Nanobody side chains at a bacterial hypoxanthine phosphoribosyltransferase surface

The site on this Bacteroidota hypoxanthine phosphoribosyltransferase mixed hydrophobic side chains with charges of both signs. A binder had to cover the greasy parts without leaving buried polar groups unpartnered. The structures and binding effects below all came from computation, with no experiment behind them.

Target sequence: MKEIKILDKNFREMIPESIVTKRIGELAVMINNDYSGKEAIFLGILDGAFLFAAELYKRIDILSRISFVKLASYQGTRTTGTVRELIGLNEDITGKEIVVIEDVADTGHTLNMIIDELRKRKAGKVRIATLLYKPDSFQYKDTVKPDYVGFEIDNNFVVGHGLDYNGYGRNLPAIYTLI

Starting nanobody: QVQLQESGGGLVQAGGSLRLSCAASGGINTISAMAWFRQAPGKAREFAAGIGLFDDTIDYEDSVKGRFTISRDNAKNTMYLQMNSLKPEDTAVYYCAATKKYYYDIDFSESNFKYWGKGTQVTVSS

The two are predicted to dock like this:
């Protein structure tokens, strides 16, 4: 069992690179089948989804475009502390089929905010592809449903394949879990 | 909900063969492992054979190694158990089981499996 240290914490390999890669291929097949004869816009959620989005999208064979967006955090008023803002969505998405690409769906707050913004911009059908899903942590089961899920996992903290600890570990090709 | 339906059980003479099937439906895209468990009359349910669906791990209980072969047809979402050289002690209800949560080292402990079929009877006469 491979272990690594990132800053003050130790991690062990949870999902090997080969298994992640094979699964991403399977998700691409599902999406290609569902969107056969259709056009879609893929939206990768930075920073964490950049690797998943890249590996997934190169296996997409439908008429499509890809854009990357980021939920930026900044200090709001003293009563809120943090305000989030969607940055990078510059395309006209009115009536367009959208596939949101996320690295991990844990609480669902990020996905809920993105879905709300897409609805405000009059997007067509929106589906969600996520590499990892933590169903026991997810808080939006009634209103937000991940459509394409790589792996369901426990609530453990994970890094690798775009996921980080304090900015580090995104470049790890496998997924590691905190010890 | 994941639903599992076993078939292929029946009566066979010792030395014979049977092939069990387990068809999976309902939210099956994230199933990470499947297994066969069996319960002989008057005994606890026990592991017989298991397969990891993402890493192709296969494991067998010692008493069935070399006689049973587990396999899966991804296109049909069906798991199989080919049972050869059957013995009277193989007589049991055979249950199909599945789990969605990914584990690095899946052990095929009964407690890891959330979804269960109703079972199919296998009877091996001497």
């Amino acid at each position: 069992m491979k272990e690594i240290k990132i800053l003050d914490k130790n991690f062990r390999e949870m999902i090997p690179e080969s298994i992640v890669t094979k699964r991403i291929g399977e998700l691409a097949v599902m999406i290609n089948n569902d969107y056969s004869g259709k056009e879609a816009i893929f939206l990768g959620i930075l920073d964490g989804a950049f690797l998943f989005a890249a590996e997934l999208y190169k296996r997409i064979d439908i008429l499509s475009r890809i854009s990357f967006v980021k939920l930026a955090s900044y200090q709001g008023t003293r009563t809120t502390g943090t305000v989030r803002e969607l940055i990078g969505l510059n395309e006209d998405i009115t009536g367009k089929e959208i596939v949101v690409i996320e690295d991990v769906a844990d609480t669902g707050h990020t996905l809920n905010m993105i879905i709300d913004e897409l609805r405000k911009r009059k997007a067509g059908k929106v589906r969600i592809a996520t590499l990892l899903y933590k169903p026991d942590s997810f808080q939006y089961k009634d209103t937000v449903k991940p459509d394409y899920v790589g792996f369901e996992i426990d609530n453990n903290f994970v890094v690798g394949h775009g996921l980080d600890y304090n900015g580090y570990g995104r470049n790890l090709p496998a997924i590691y879990t905190l010890i | 909900q994941v639903q599992l339906q076993e078939s292929g059980g029946g009566l066979v003479q010792a030395g014979g063969s049977l092939r069990l099937s387990c068809a999976a439906s309902g939210g099956i895209n994230t199933i990470s492992a499947m297994a066969w468990f069996r319960q002989a009359p008057g005994k606890a349910r026990e592991f017989a054979a298991g397969i990891g669906l993402f890493d192709d791990t296969i494991d067998y209980e010692d008493s069935v190694k070399g006689r049973f072969t587990i396999s899966r047809d991804n296109a049909k979402n069906t798991m199989y158990l080919q049972m050869n050289s059957l013995k009277p002690e193989d007589t049991a209800v055979y249950y199909c089981a599945a789990t969605k949560k990914y584990y690095y080292d899946i052990d095929f402990s009964e407690s890891n499996f959330k979804y269960w079929g109703k079972g199919t009877q296998v009877t091996v006469s001497s």

Numbering is sequential along each chain, with no antibody scheme. Initially, CDR1 residues Asn29 and Thr30 met the target's Arg23 and Glu152, respectively. In CDR2, Phe54 lay against target Arg23 and Phe151, while CDR3 ran alongside the target's Glu152 loop. Each trial altered the parent, meaning the best nanobody so far, and was compared with it.

Trial 1, Lys101 to Ile and Tyr104 to Pro, was flagged as a predicted affinity gain. Position 101 traded salt bridges with target Asp136 and Asp154 for packing against Glu152 and Ile153. Pro104 kept the target's Met1 and Met14 but lost Glu13, and nanobody Asn29 added a hydrogen bond to Arg23. Hydrophobic burial or a stiffer CDR3 may have helped. Both substitutions were carried forward.

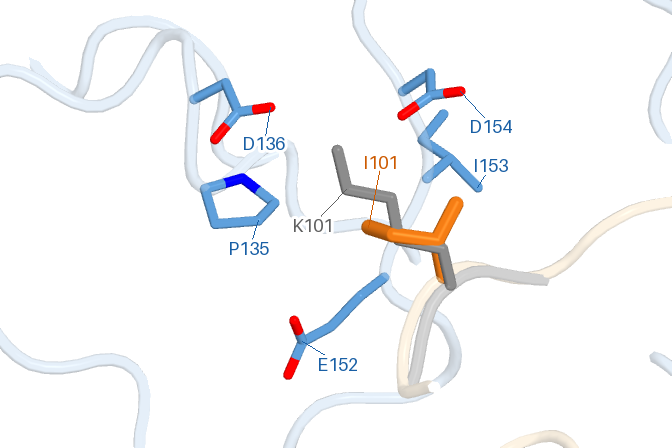
Lys101 to Ile near target Asp136, Glu152, Ile153 and Asp154, with the old side chain gray, the new orange and target residues blue. Each close-up shows one of several predicted models, with close polar atoms joined by dashes; the text goes by what most predictions agree on, which may be fewer bonds.

Trial 2 introduced Asp55 to Leu, Lys100 to Asn, Tyr102 to Asn and Asp105 to Thr, and the nanobody became a much weaker predicted binder, with no reliable placement. Lys100 had formed a salt bridge with target Glu152. Tyr102 had covered target Ile15 and Phe151 while hydrogen bonding to Glu152, backbone to backbone. Asparagine could supply neither the charge nor the ring.

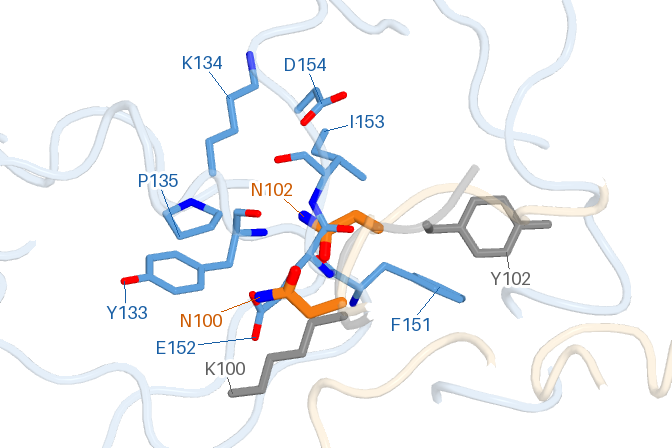
Tyr102 to Asn and Lys100 to Asn, overlaid on the parent's pose near target Phe151 and Glu152.

With Asp55 to Gln, Ile101 to Leu, Tyr102 to Leu and Pro104 to Arg in trial 3, affinity was expected to decrease. The nanobody bound in a different orientation: Leu101 had no lasting partner, Leu102 moved to target Asn156 and Phe157, and Arg104 formed a salt bridge with target Asp164. The new contacts apparently did not repay those abandoned.

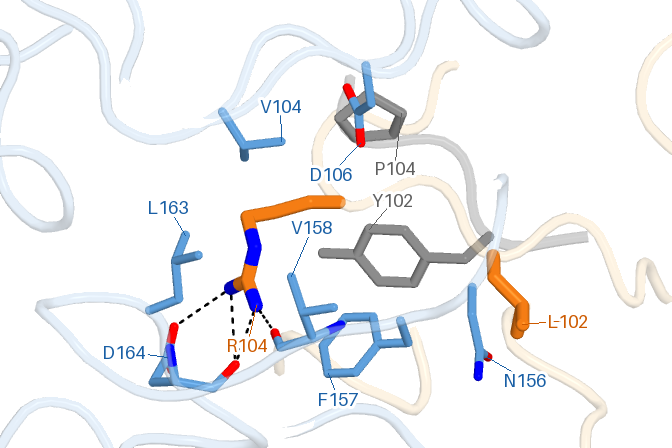
Tyr102 to Leu and Pro104 to Arg near target Phe157 and Asp164, with the parent overlaid on the new pose.

When Asn29 to Ser, Ser32 to Ala, Asp55 to Ser and Asp107 to Glu were modeled in trial 4, the complex was stabilized. Ser29 kept the hydrogen bonds to target Arg23 but gave up contact with Met30. Ser55 still grazed target Ile19, and positions 32 and 107 had no persistent contacts. Nanobody Asp105 gained a salt bridge with target Arg12, a possible indirect benefit. This became the parent.

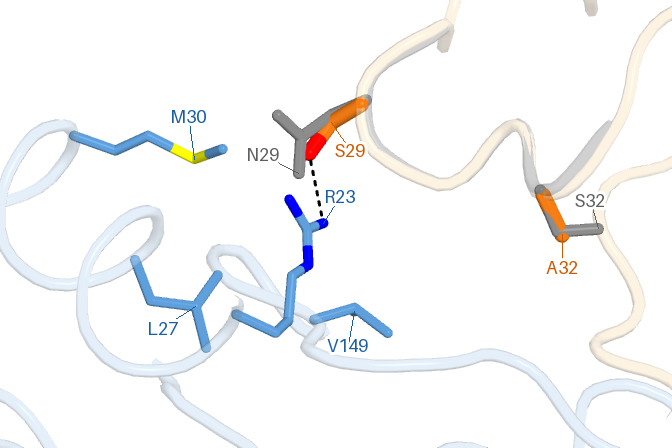
Asn29 to Ser and Ser32 to Ala, with target Arg23 and Met30.

After Ser29 to Glu, Thr30 to Ser, Phe54 to Leu and Ile101 to Val in trial 5, predicted binding was far worse than the parent's. No dependable complex emerged. Apart from the glutamate, each substitution trimmed a side chain that had rested on the target, so the packing losses may have added up.

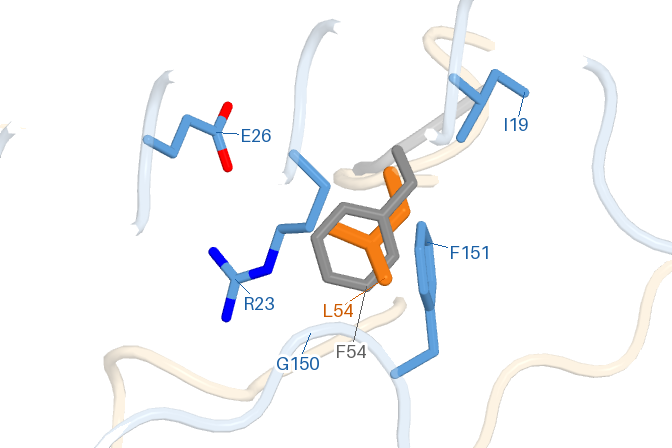
Phe54 to Leu near target Arg23 and Phe151.

In trial 6, the computed effect of Ile28 to Thr and Ser109 to Ile was about neutral. Neither position held a lasting contact before or after, although nanobody Tyr102 now also reached target Met14. The parent stayed.

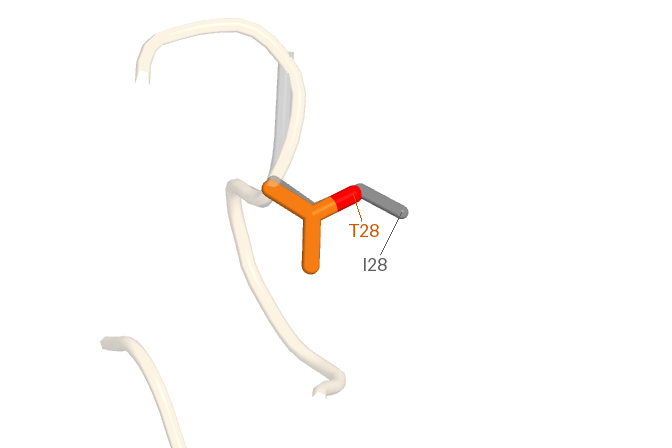
Ile28 to Thr, with no target residue near enough to draw.

Trial 7, Thr30 to His and Tyr102 to Leu, was flagged for a large predicted affinity loss. The variant could not be placed with confidence. Thr30 had fitted against target Val149 and hydrogen bonded to Glu152. Histidine may have been too bulky there, while leucine lacked tyrosine's broad, flat face.

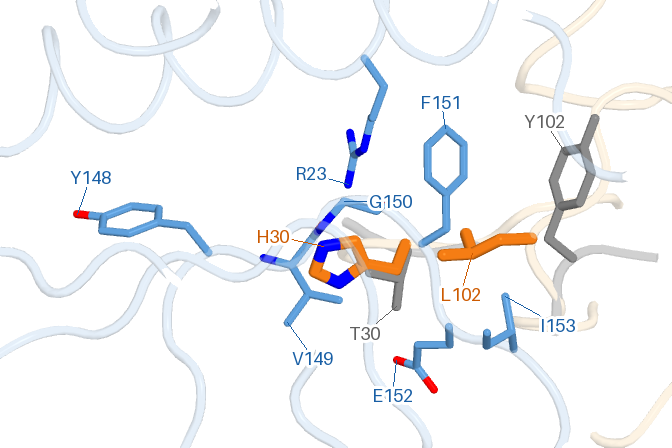
Tyr102 to Leu and Thr30 to His, overlaid on the parent's pose near target Val149, Phe151 and Glu152.

Once trial 8 introduced Phe54 to Leu, Asp56 to Val, Tyr102 to Arg and Pro104 to Met, the nanobody was predicted to bind far more weakly, and its position was uncertain. Both rings that had touched target Phe151 were gone, along with the acid that had paired with target Lys22 and the proline beside Met14.

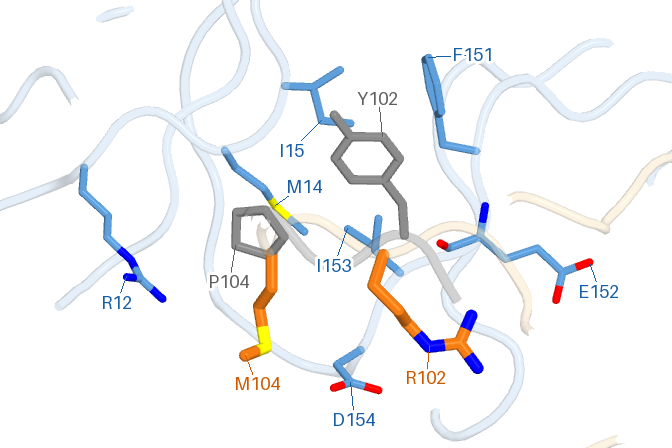
Tyr102 to Arg and Pro104 to Met, overlaid on the parent's pose near target Met14, Ile15 and Phe151.

With Thr30 to Lys, Ser55 to Tyr and Ile101 to Val in trial 9, affinity was expected to fall sharply. Lys30 left target Val149 and Glu152 for a salt bridge with Glu26, which put it near the like-charged Arg23. Nanobody Ser29 switched from Arg23 to Glu152, and Asp105 lost target Arg12. Tyr55 leaned on target Ile19, while Val101 kept only Ile153. Repulsion may have displaced CDR1.

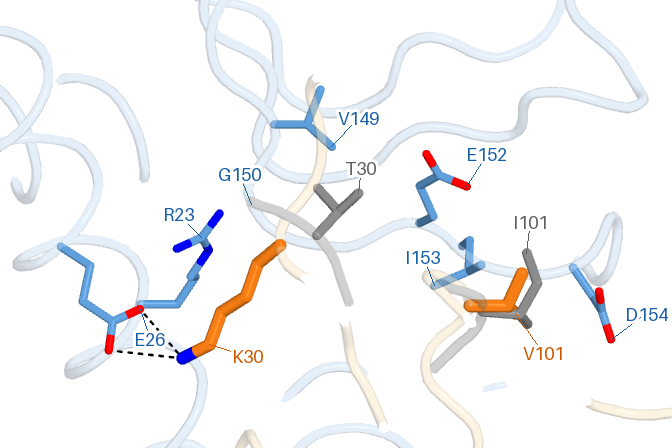
Thr30 to Lys and Ile101 to Val, with target Arg23, Glu26, Glu152 and Ile153.

Modeling Thr30 to Asp, Phe54 to Leu, Tyr102 to Asn and Tyr103 to Phe in trial 10 strongly destabilized the complex, leaving no trustworthy arrangement. Aspartate put a negative charge where threonine had bonded to target Glu152, and the rings against Phe151 were again missing. Tyr103 had only brushed target Asp154, making it a less likely cause.

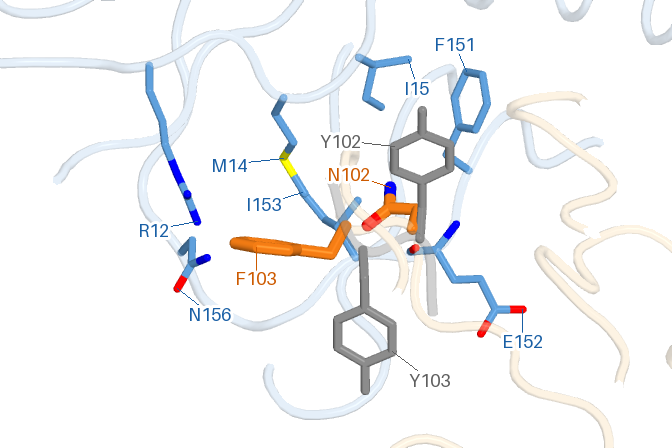
Tyr102 to Asn and Tyr103 to Phe, overlaid on the parent's pose near target Ile15, Phe151 and Glu152.

After Gly52 to Gln, Tyr103 to Asn and Ser109 to Ile in trial 11, predicted binding was better than the parent's. None of the new residues steadily touched the target. Nanobody Tyr102 gained target Met14, but that had also happened in trial 6 without benefit, so the contacts did not explain the gain. All three substitutions were kept.

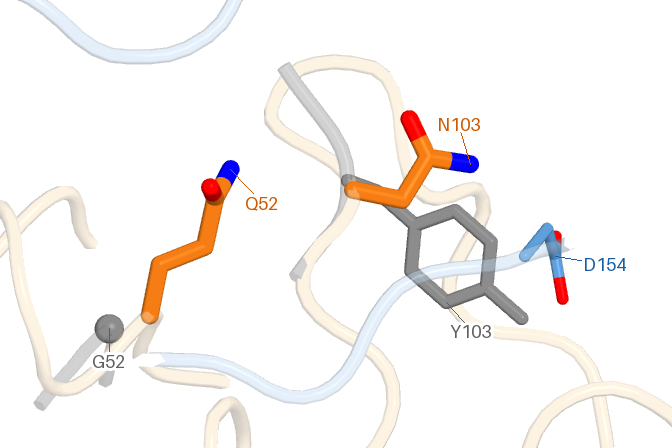
Tyr103 to Asn and Gly52 to Gln, with target Asp154.

In trial 12, the computed effect of Phe54 to Lys, Ile101 to Arg and Tyr102 to Trp was a large reduction in binding. Arg101 restored salt bridges to target Asp136 and Asp154, and Trp102 kept Ile15, Phe151 and the backbone bond to Glu152. Lys54, however, lost target Phe151 and sat near Arg23 while pairing with Glu26. As in trial 9, a lysine crowding that arginine was a plausible cost.

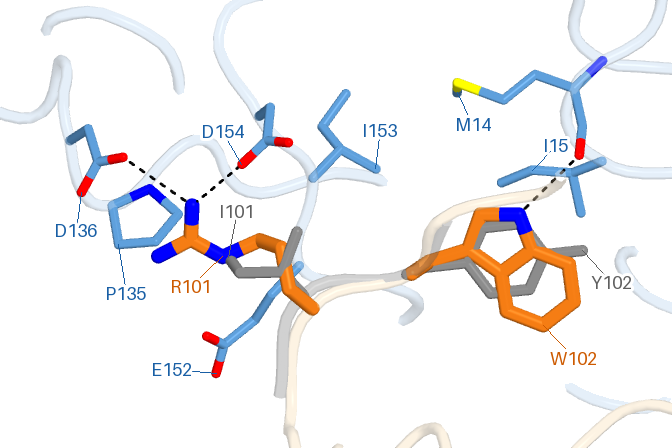
Tyr102 to Trp and Ile101 to Arg, with target Ile15, Asp136, Glu152 and Asp154.

Trial 13, Lys100 to Arg and Tyr102 to Leu, was flagged for a steep predicted affinity loss and gave no credible placement. Arginine preserved the positive charge beside target Glu152, so suspicion fell more on removing the ring from Met14, Ile15 and Phe151, though neither substitution was tested alone.

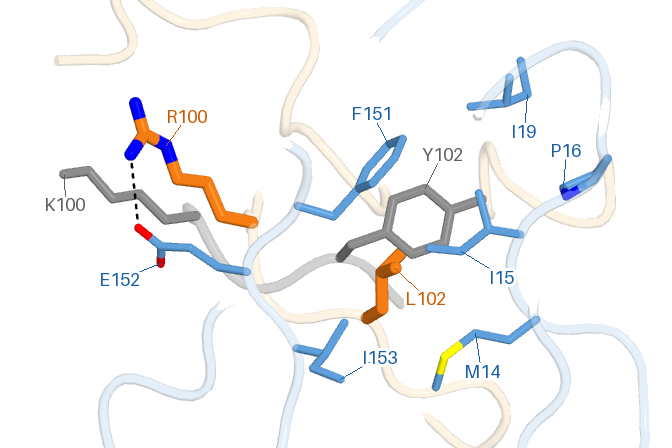
Tyr102 to Leu and Lys100 to Arg, with target Met14, Ile15, Phe151 and Glu152.

Once Thr30 to Leu and Pro104 to Leu were introduced in trial 14, the nanobody became a far weaker predicted binder, with an unresolved position. Leu30 had no hydroxyl for target Glu152, and Leu104 removed proline's backbone restraint beside target Met14. Either could have mattered.

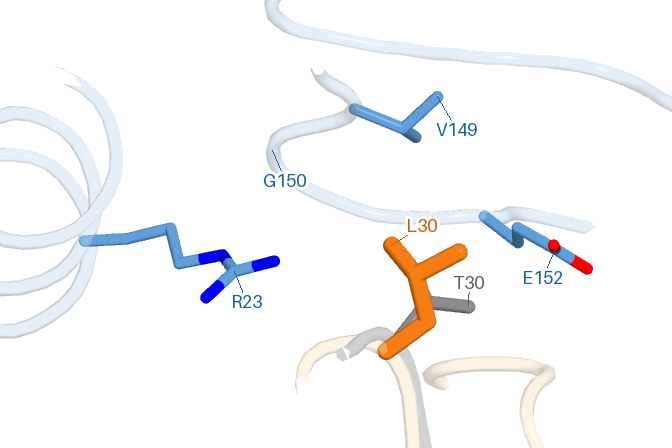
Thr30 to Leu near target Val149 and Glu152.

With Ile101 to Glu and Tyr102 to Val in trial 15, affinity was expected to drop greatly. Val102 retained tyrosine's partners and backbone bond, though with less surface to offer. Glu101 still touched target Ile153 but lost Glu152 and came close to Asp154, where the acids probably repelled each other.

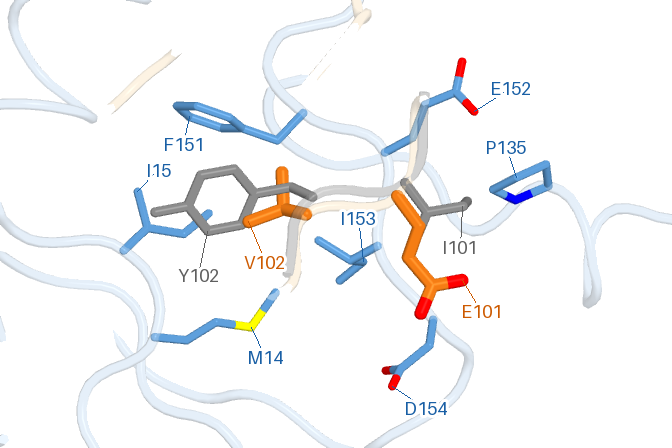
Tyr102 to Val and Ile101 to Glu, with target Ile15, Phe151, Ile153 and Asp154.

When Thr30 to Ser and Ile101 to Ala were modeled in trial 16, the complex was greatly destabilized. Ser30 preserved threonine's contacts, and nanobody Asp56 regained a salt bridge with target Lys22. Ala101 lost target Ile153 and scarcely reached Glu152, suggesting that position 101 needed bulk.

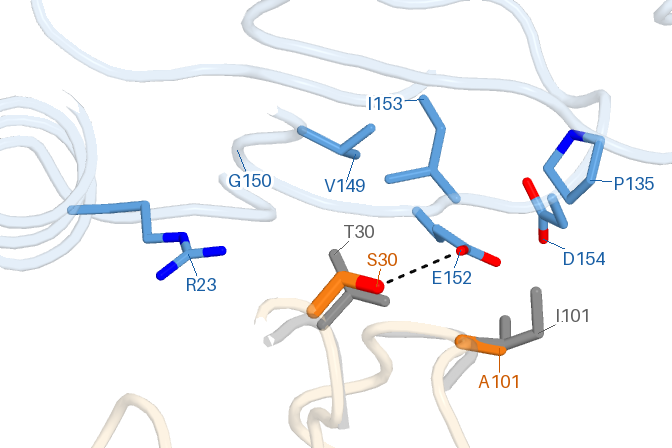
Thr30 to Ser and Ile101 to Ala, with target Val149, Glu152 and Ile153.

After Phe54 to Gln and Ser55 to Tyr in trial 17, predicted binding was far worse than the parent's. Gln54 left target Arg23 and Phe151 and only skimmed Ile19, which Tyr55 lay against. Nanobody Ser29 also lost target Arg23, and Thr30 lost Val149. The phenylalanine may have helped seat CDR1, although Tyr55 had accompanied a similar disturbance in trial 9.

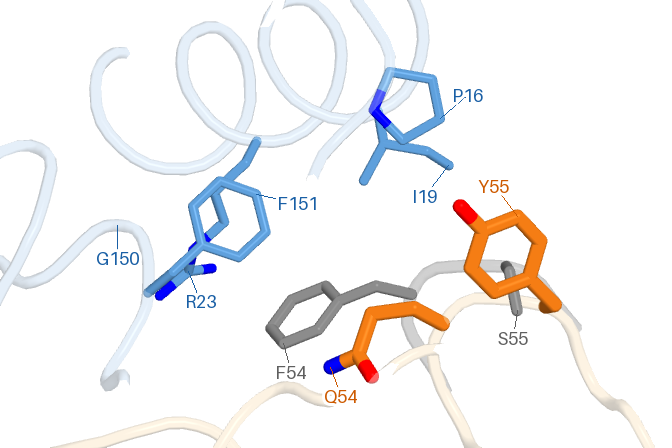
Phe54 to Gln and Ser55 to Tyr, with target Ile19, Arg23 and Phe151.

The best design combined the substitutions from trials 1, 4 and 11. It had a confidently modeled interface and was predicted to bind far better than the start.

Final nanobody: QVQLQESGGGLVQAGGSLRLSCAASGGISTIAAMAWFRQAPGKAREFAAGIQLFSDTIDYEDSVKGRFTISRDNAKNTMYLQMNSLKPEDTAVYYCAATKIYNPDIEFIESNFKYWGKGTQVTVSS

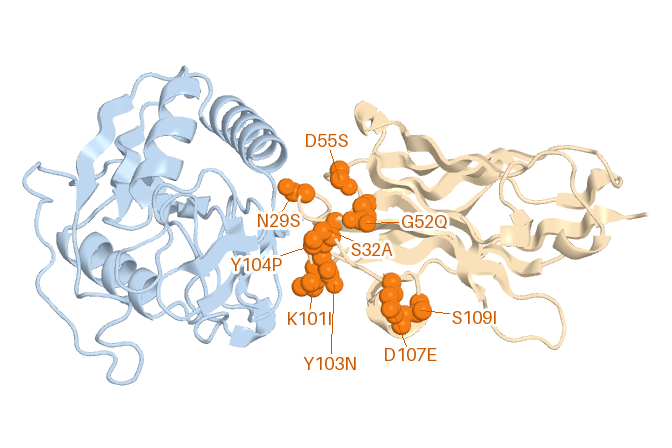
The final complex, with the target pale blue, the nanobody pale orange and side chains differing from the start as orange spheres.

Substitutions always came in groups, so preferences at single positions remained inferences. The predictions favored aromatic residues flanking target Phe151: Phe54, which also met Arg23, and Tyr102, which covered Met14 and Ile15 and paired with the Glu152 backbone. They favored hydrophobic Ile101 against target Glu152 and Ile153, and small hydroxyl side chains in CDR1, with Ser29 bonding to target Arg23 and Thr30 fitting Val149 and Glu152. Lys100, Pro104 and Asp105 completed the interface at target Glu152, Met14 and Arg12, respectively. The predictions argued against lysine near target Arg23, an acid near Asp154, bulk at nanobody position 30, shrinking Ile101, and giving up either ring, even in exchange for new salt bridges.